# A helical minibinder on a bromodomain surface

Let's begin with the surface our binder covers. The target is a chordate bromodomain-containing protein, and this patch is made mostly of loops, with a short stretch of helix alongside.

Here is the target sequence: EQTPLQEALNQLIRQLQRKDPSAFFSFPVTDLVAPGYSSIIKRPMDFSTMKDKVKKECYKSLDELMVDFKIMCENAMIYNKPDTIYHKAARKLLHSGMKILSQVCIE

And here is our starting binder, 87 residues long: SPAYFIAKLHKLFISYLEKIDGAKYKKAKKLLKEFEKEAEKLLKELIKEVLDLTQDELEGFKLLIKGYIQVSENAIQMVKEAEEAAQ

Every structure and binding effect we discuss is computed, and none is measured.

At the outset, the binder's first helix lies against target residues A23, F27, L32 and V33. Its third helix covers target S22, F24, V33, P35, I85 and Y86. Each trial mutates the best design so far, which I'll call the parent sequence, and is judged against it.

## The first helix at target L32 and F27

Trial 1 changes E to D at position 18, and predicted affinity declines steeply from the parent sequence. Binder E18 rests against target L32, whereas the D18 variant cannot be placed reliably on the target. Aspartate keeps the charge but is a methylene shorter, so we might infer that reach toward the leucine matters. We keep E18.

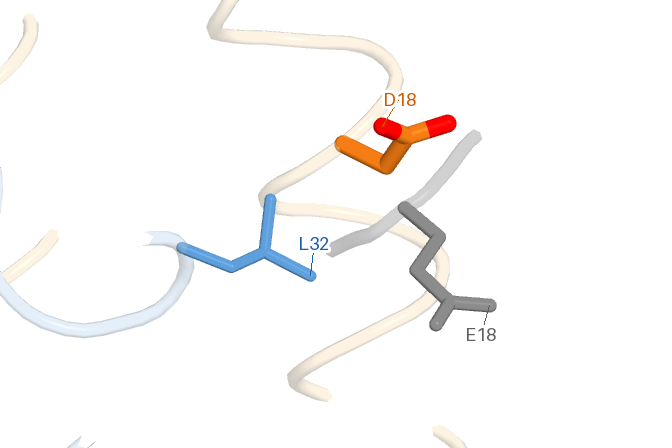
E to D at binder position 18 beside target L32, with the old side chain gray, the new one orange and the target blue. Dashes in these pictures mark polar contacts in a single prediction; the description keeps to bonds found in a majority of the models.

Trial 2 changes H to R at position 10, and the computed outcome is flat for binding. Both side chains lie against target F27. An imidazole ring and a guanidinium group each offer a planar face to an aromatic neighbor, which may be why they are interchangeable here. The parent sequence stays as it is.

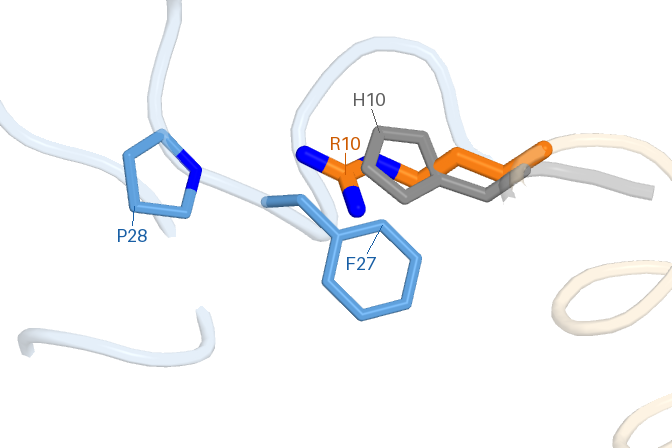
H to R at binder position 10, with target F27 and P28.

## Around the target's P21 to F24 loop

Trial 3 changes G to L at position 60, which seems, in the prediction, highly unfavorable to binding. Binder G60, in the third helix, makes a backbone hydrogen bond to target S22. With leucine there, no dependable bound arrangement emerges. Glycine lets a helix come very close to its partner, and a bulky side chain plausibly hinders that approach. G60 stays.

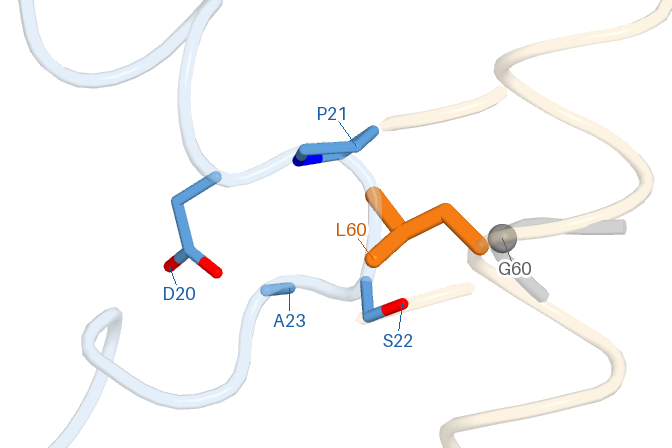
G to L at binder position 60, overlaid on the parent's pose, with target D20, P21, S22 and A23.

Trial 4 changes P to Y at position 2, and the predicted verdict is strongly beneficial. The proline, at the beginning of the first helix, has no lasting contact with the target. Tyrosine lies against target P21 and hydrogen bonds to its backbone. Aromatic rings pair well with proline rings, and this new attachment apparently outweighs the loss of a backbone hydrogen bond from binder G67 to target Y86. Y2 joins the parent sequence.

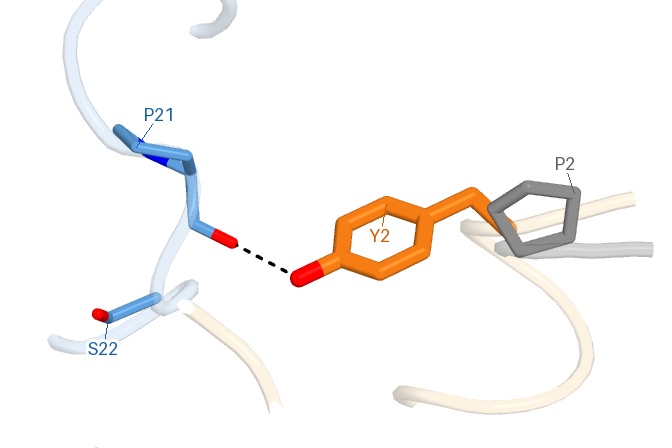
P to Y at binder position 2, with target P21 and S22.

Trial 5 changes L to E at position 63, and relative to the parent sequence it is expected to bind far worse. Binder L63, in the third helix, nestles against target F24 and I85. Glutamate trades both for a hydrogen bond to target S22, and binder Y2 no longer leans on target P21. The likely lesson is that a hydrogen bond does not pay for putting a charge where two greasy side chains need cover. We keep L63.

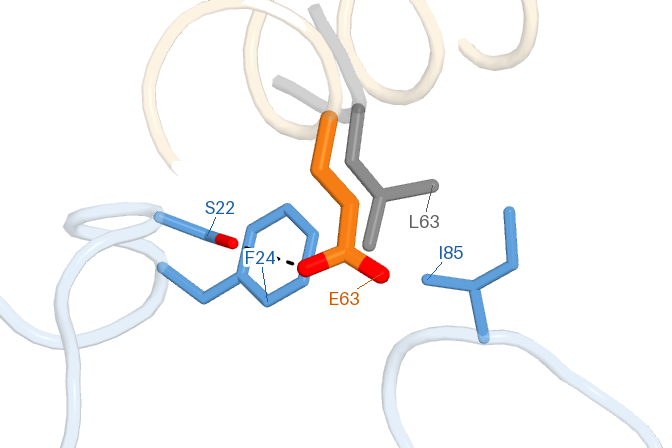
L to E at binder position 63, with target S22, F24 and I85.

## Target F27 and L32, and the binder's second helix

Trial 6 makes two mutations, H to R at position 10 and D to Y at position 21, and predicted affinity improves over the parent sequence. Along the first helix, position 10 still meets target F27 and position 21 still meets target L32. Elsewhere, binder Q70 settles against target T84 and I85 and hydrogen bonds to the I85 backbone, while binder Y2 loses its packing with target P21, and binder I6 with target F27.

Tyrosine should suit a leucine neighbor better than aspartate does, and R10 alone is neutral in trial 2, so it is tempting to credit Y21. But that trial uses a different parent, and Y21 is never introduced alone. The gain belongs to the pair, and we carry both forward.

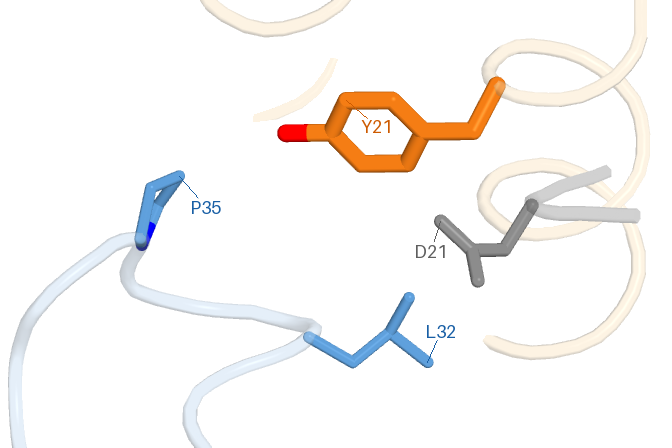
D to Y at binder position 21, with target L32 and P35.

Trial 7 changes E to K at position 36, and the computed effect on binding is neutral. This position is in the second helix, and neither side chain holds a contact with the target. That presumably explains why even a charge reversal passes unnoticed. E36 remains.

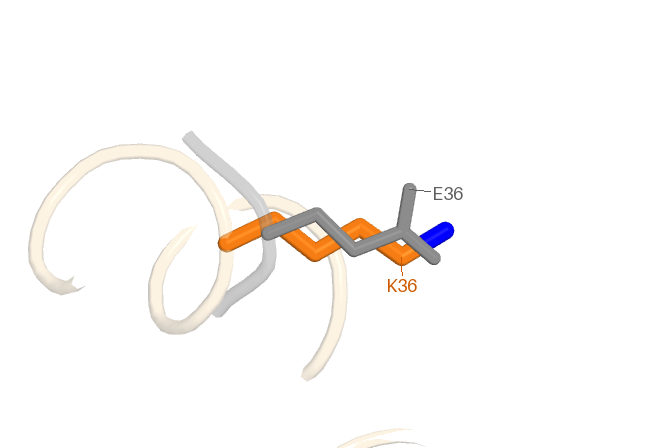
E to K at binder position 36, with no target residue near enough to draw.

## The third helix beside target P21 and S22

Trial 8 changes L to A at position 64, which appears favorable to modelled binding. Leucine touches target S22 and F24, and alanine keeps only S22. Meanwhile binder Y2 comes back against target P21, and binder I6 shifts from target A23 to S22. Notice that the mutated residue gives up a contact and the design still gains. A smaller side chain may let this loop sit more comfortably against both helices. A64 enters the parent sequence.

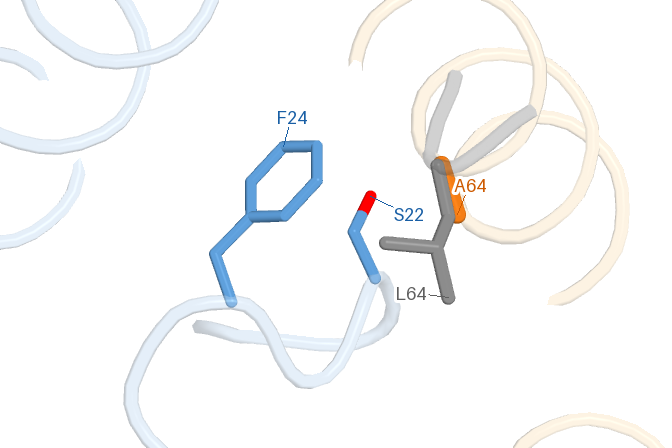
L to A at binder position 64, with target S22 and F24.

Trial 9 changes D to E at position 56, and the predicted verdict is inconsequential. Either acid only grazes target P21, so the extra methylene seems to find nothing useful at this edge of the interface. We stay with D56.

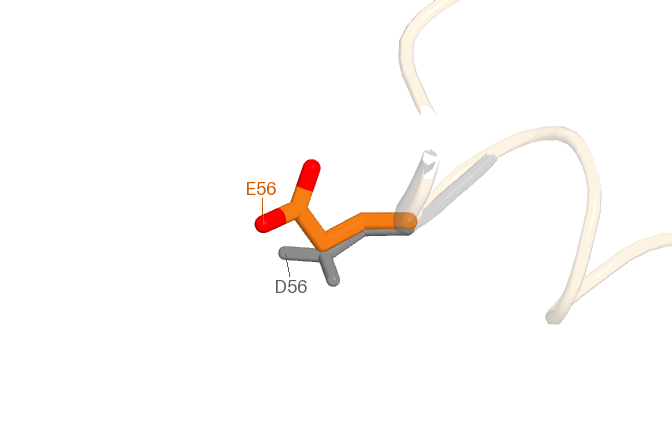
D to E at binder position 56, with no target residue close enough to show.

Trial 10 changes Y to L at position 21 together with G to E at position 60, and this variant is predicted to bind far worse than the parent sequence. Beforehand, binder Y21 covers target L32 and the G60 backbone bonds to target S22. Afterward, the complex is too uncertain for us to read contacts. Trial 3 makes position 60 a suspect, but this pair cannot tell us what L21 does alone. Neither mutation is kept.

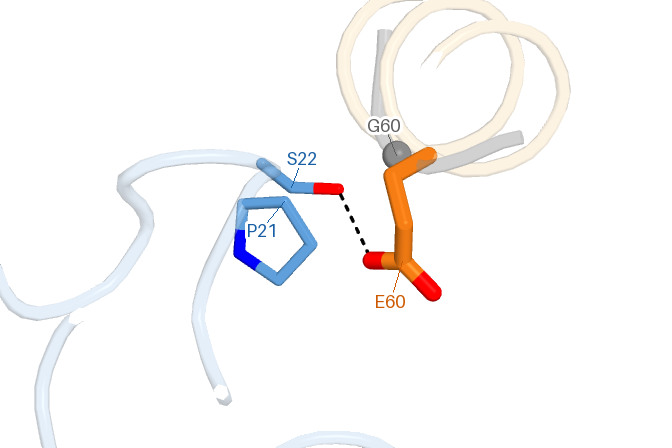
G to E at binder position 60, with target P21 and S22.

## The third helix toward target T84, I85 and K92

Trial 11 changes Q to E at position 70, and predicted affinity shows no real departure from the parent sequence. Both residues sit against target T84 and I85 and hydrogen bond to the I85 backbone. They are nearly the same shape, which suggests that shape counts for more than charge here. Q70 stays.

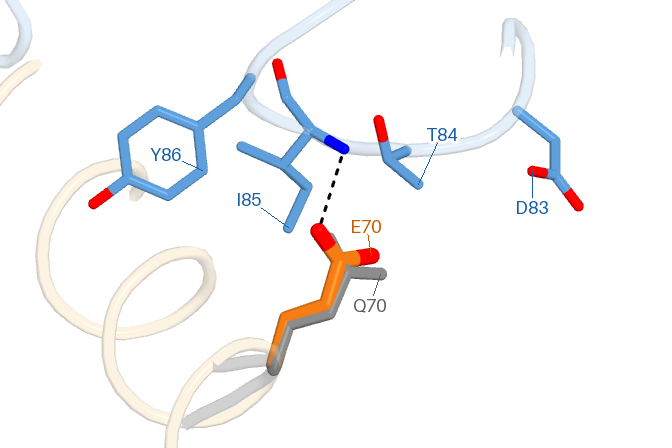
Q to E at binder position 70, with target D83, T84, I85 and Y86.

Trial 12 changes G to E at position 60 on its own, and the computed outcome is strongly negative for binding. Locally, the glutamate looks attractive. It retains the backbone hydrogen bond to target S22, bonds to that serine through its side chain too, touches target P21 and forms a salt bridge with target K92. Binder A64 also reaches target F24.

Now look farther away. Binder E18 leaves target L32, and binder Q70 loses its packing against target T84 and I85. My reading is that making room for a side chain at position 60 displaces the binder, which would fit the leucine result as well. We keep the glycine.

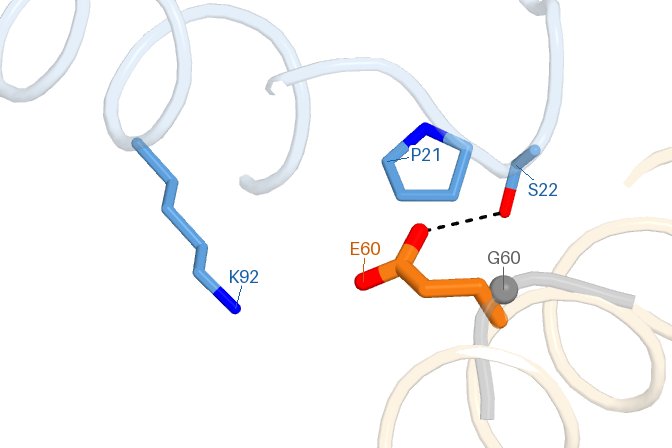
G to E at binder position 60, with target P21, S22 and K92.

## Beside target L32 and V33, and the P21 loop

Trial 13 changes I to L at position 14, and in the prediction this seems immaterial to binding. Isoleucine, in the first helix, just brushes target L32 and V33, and leucine brushes only V33. With so little contact, moving a branch along the side chain probably changes little. I14 remains.

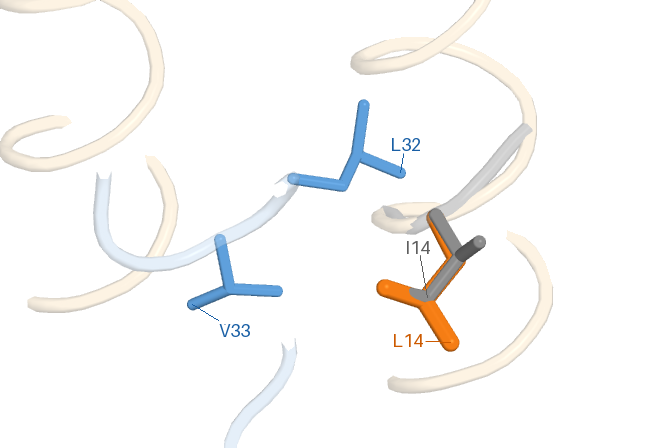
I to L at binder position 14, with target L32 and V33.

Trial 14 changes D to P at position 56, and the computed verdict is neutral. Proline, like aspartate, only skims target P21. Proline often disrupts a helix but is tolerated near its beginning, which may be the situation here. All three residues tried at this position fare alike, and D56 stays.

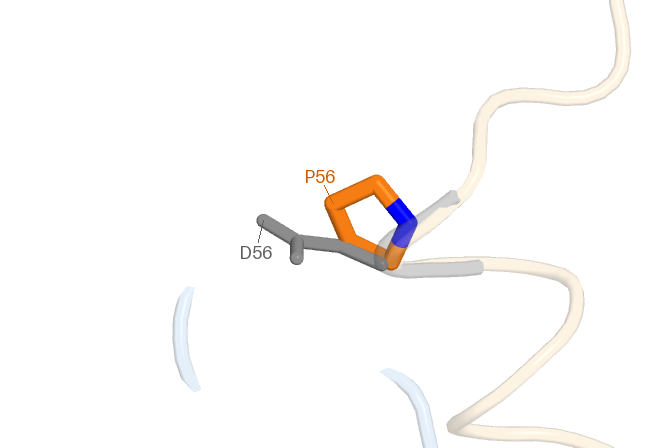
D to P at binder position 56, with no target residue near enough to appear.

Trial 15 changes Y to H at position 21, and the variant is expected to bind about as well as the parent sequence. Histidine rests on target L32 as tyrosine does. A flat ring may be enough, with no special need for the tyrosine hydroxyl. We keep Y21.

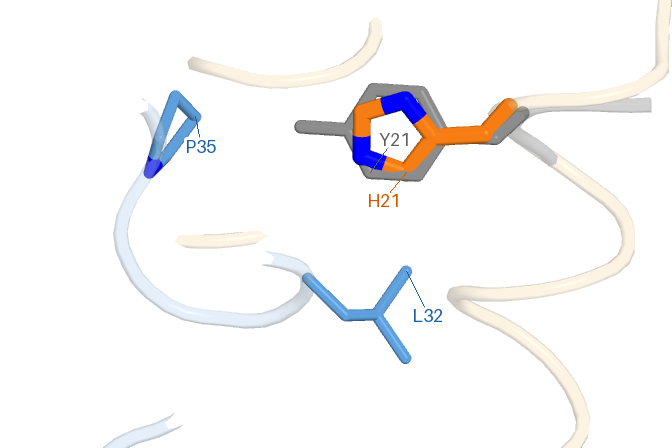
Y to H at binder position 21, with target L32 and P35.

Trial 16 changes A to M at position 64, and predicted affinity declines from the parent sequence. Methionine still touches target S22, but binder I6 moves from target S22 back to A23, binder Y2 stops leaning on target P21, and binder E18 loses target L32. This largely reverses the rearrangement in trial 8, supporting the inference that bulk here holds the first helix out of place. A64 stays.

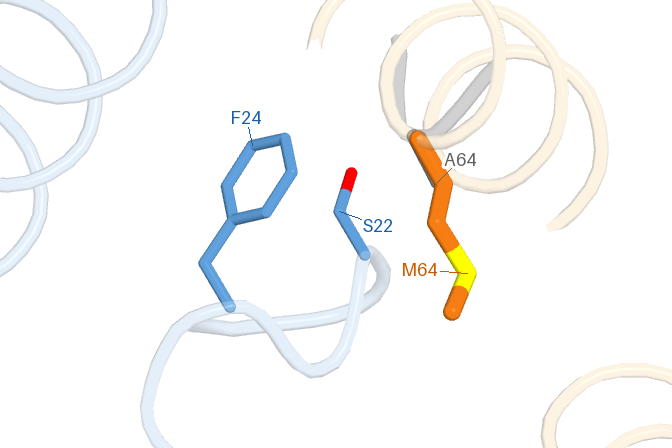
A to M at binder position 64, with target S22 and F24.

## The whole interface

The best design overall comes from trial 8. It carries Y2, R10, Y21 and A64, is predicted to bind far better than the start, and has a confidently modelled interface.

Here is its sequence: SYAYFIAKLRKLFISYLEKIYGAKYKKAKKLLKEFEKEAEKLLKELIKEVLDLTQDELEGFKLAIKGYIQVSENAIQMVKEAEEAAQ

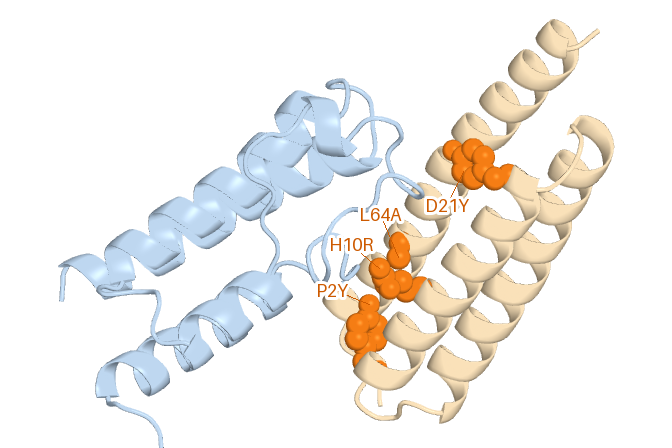
The final complex, with the target pale blue, the binder pale orange and the side chains that differ from the start as orange spheres.

So what does this target want? On the binder's first helix, the predictions favor tyrosine at position 2 against target P21, and glutamate over the shorter aspartate at 18 beside target L32. Either ring, tyrosine or histidine, serves at 21, and either histidine or arginine at 10 faces target F27. Binder I6 and L17 complete that face, though neither is varied.

On the third helix, the predictions favor small residues beside target S22, with glycine at 60 and alanine at 64, and a hydrophobic leucine at 63 against target F24 and I85. Glutamine or glutamate at 70 reaches the target's I85 backbone, while binder V71 and M78, also unvaried, cover target V33, Y86 and P35. Binder positions 14, 36 and 56 tolerate the mutations tried. What the predictions tell us to avoid is a shorter acid at 18, a negative charge at 63, and bulk at 60 or 64, even when the larger side chain makes new contacts of its own.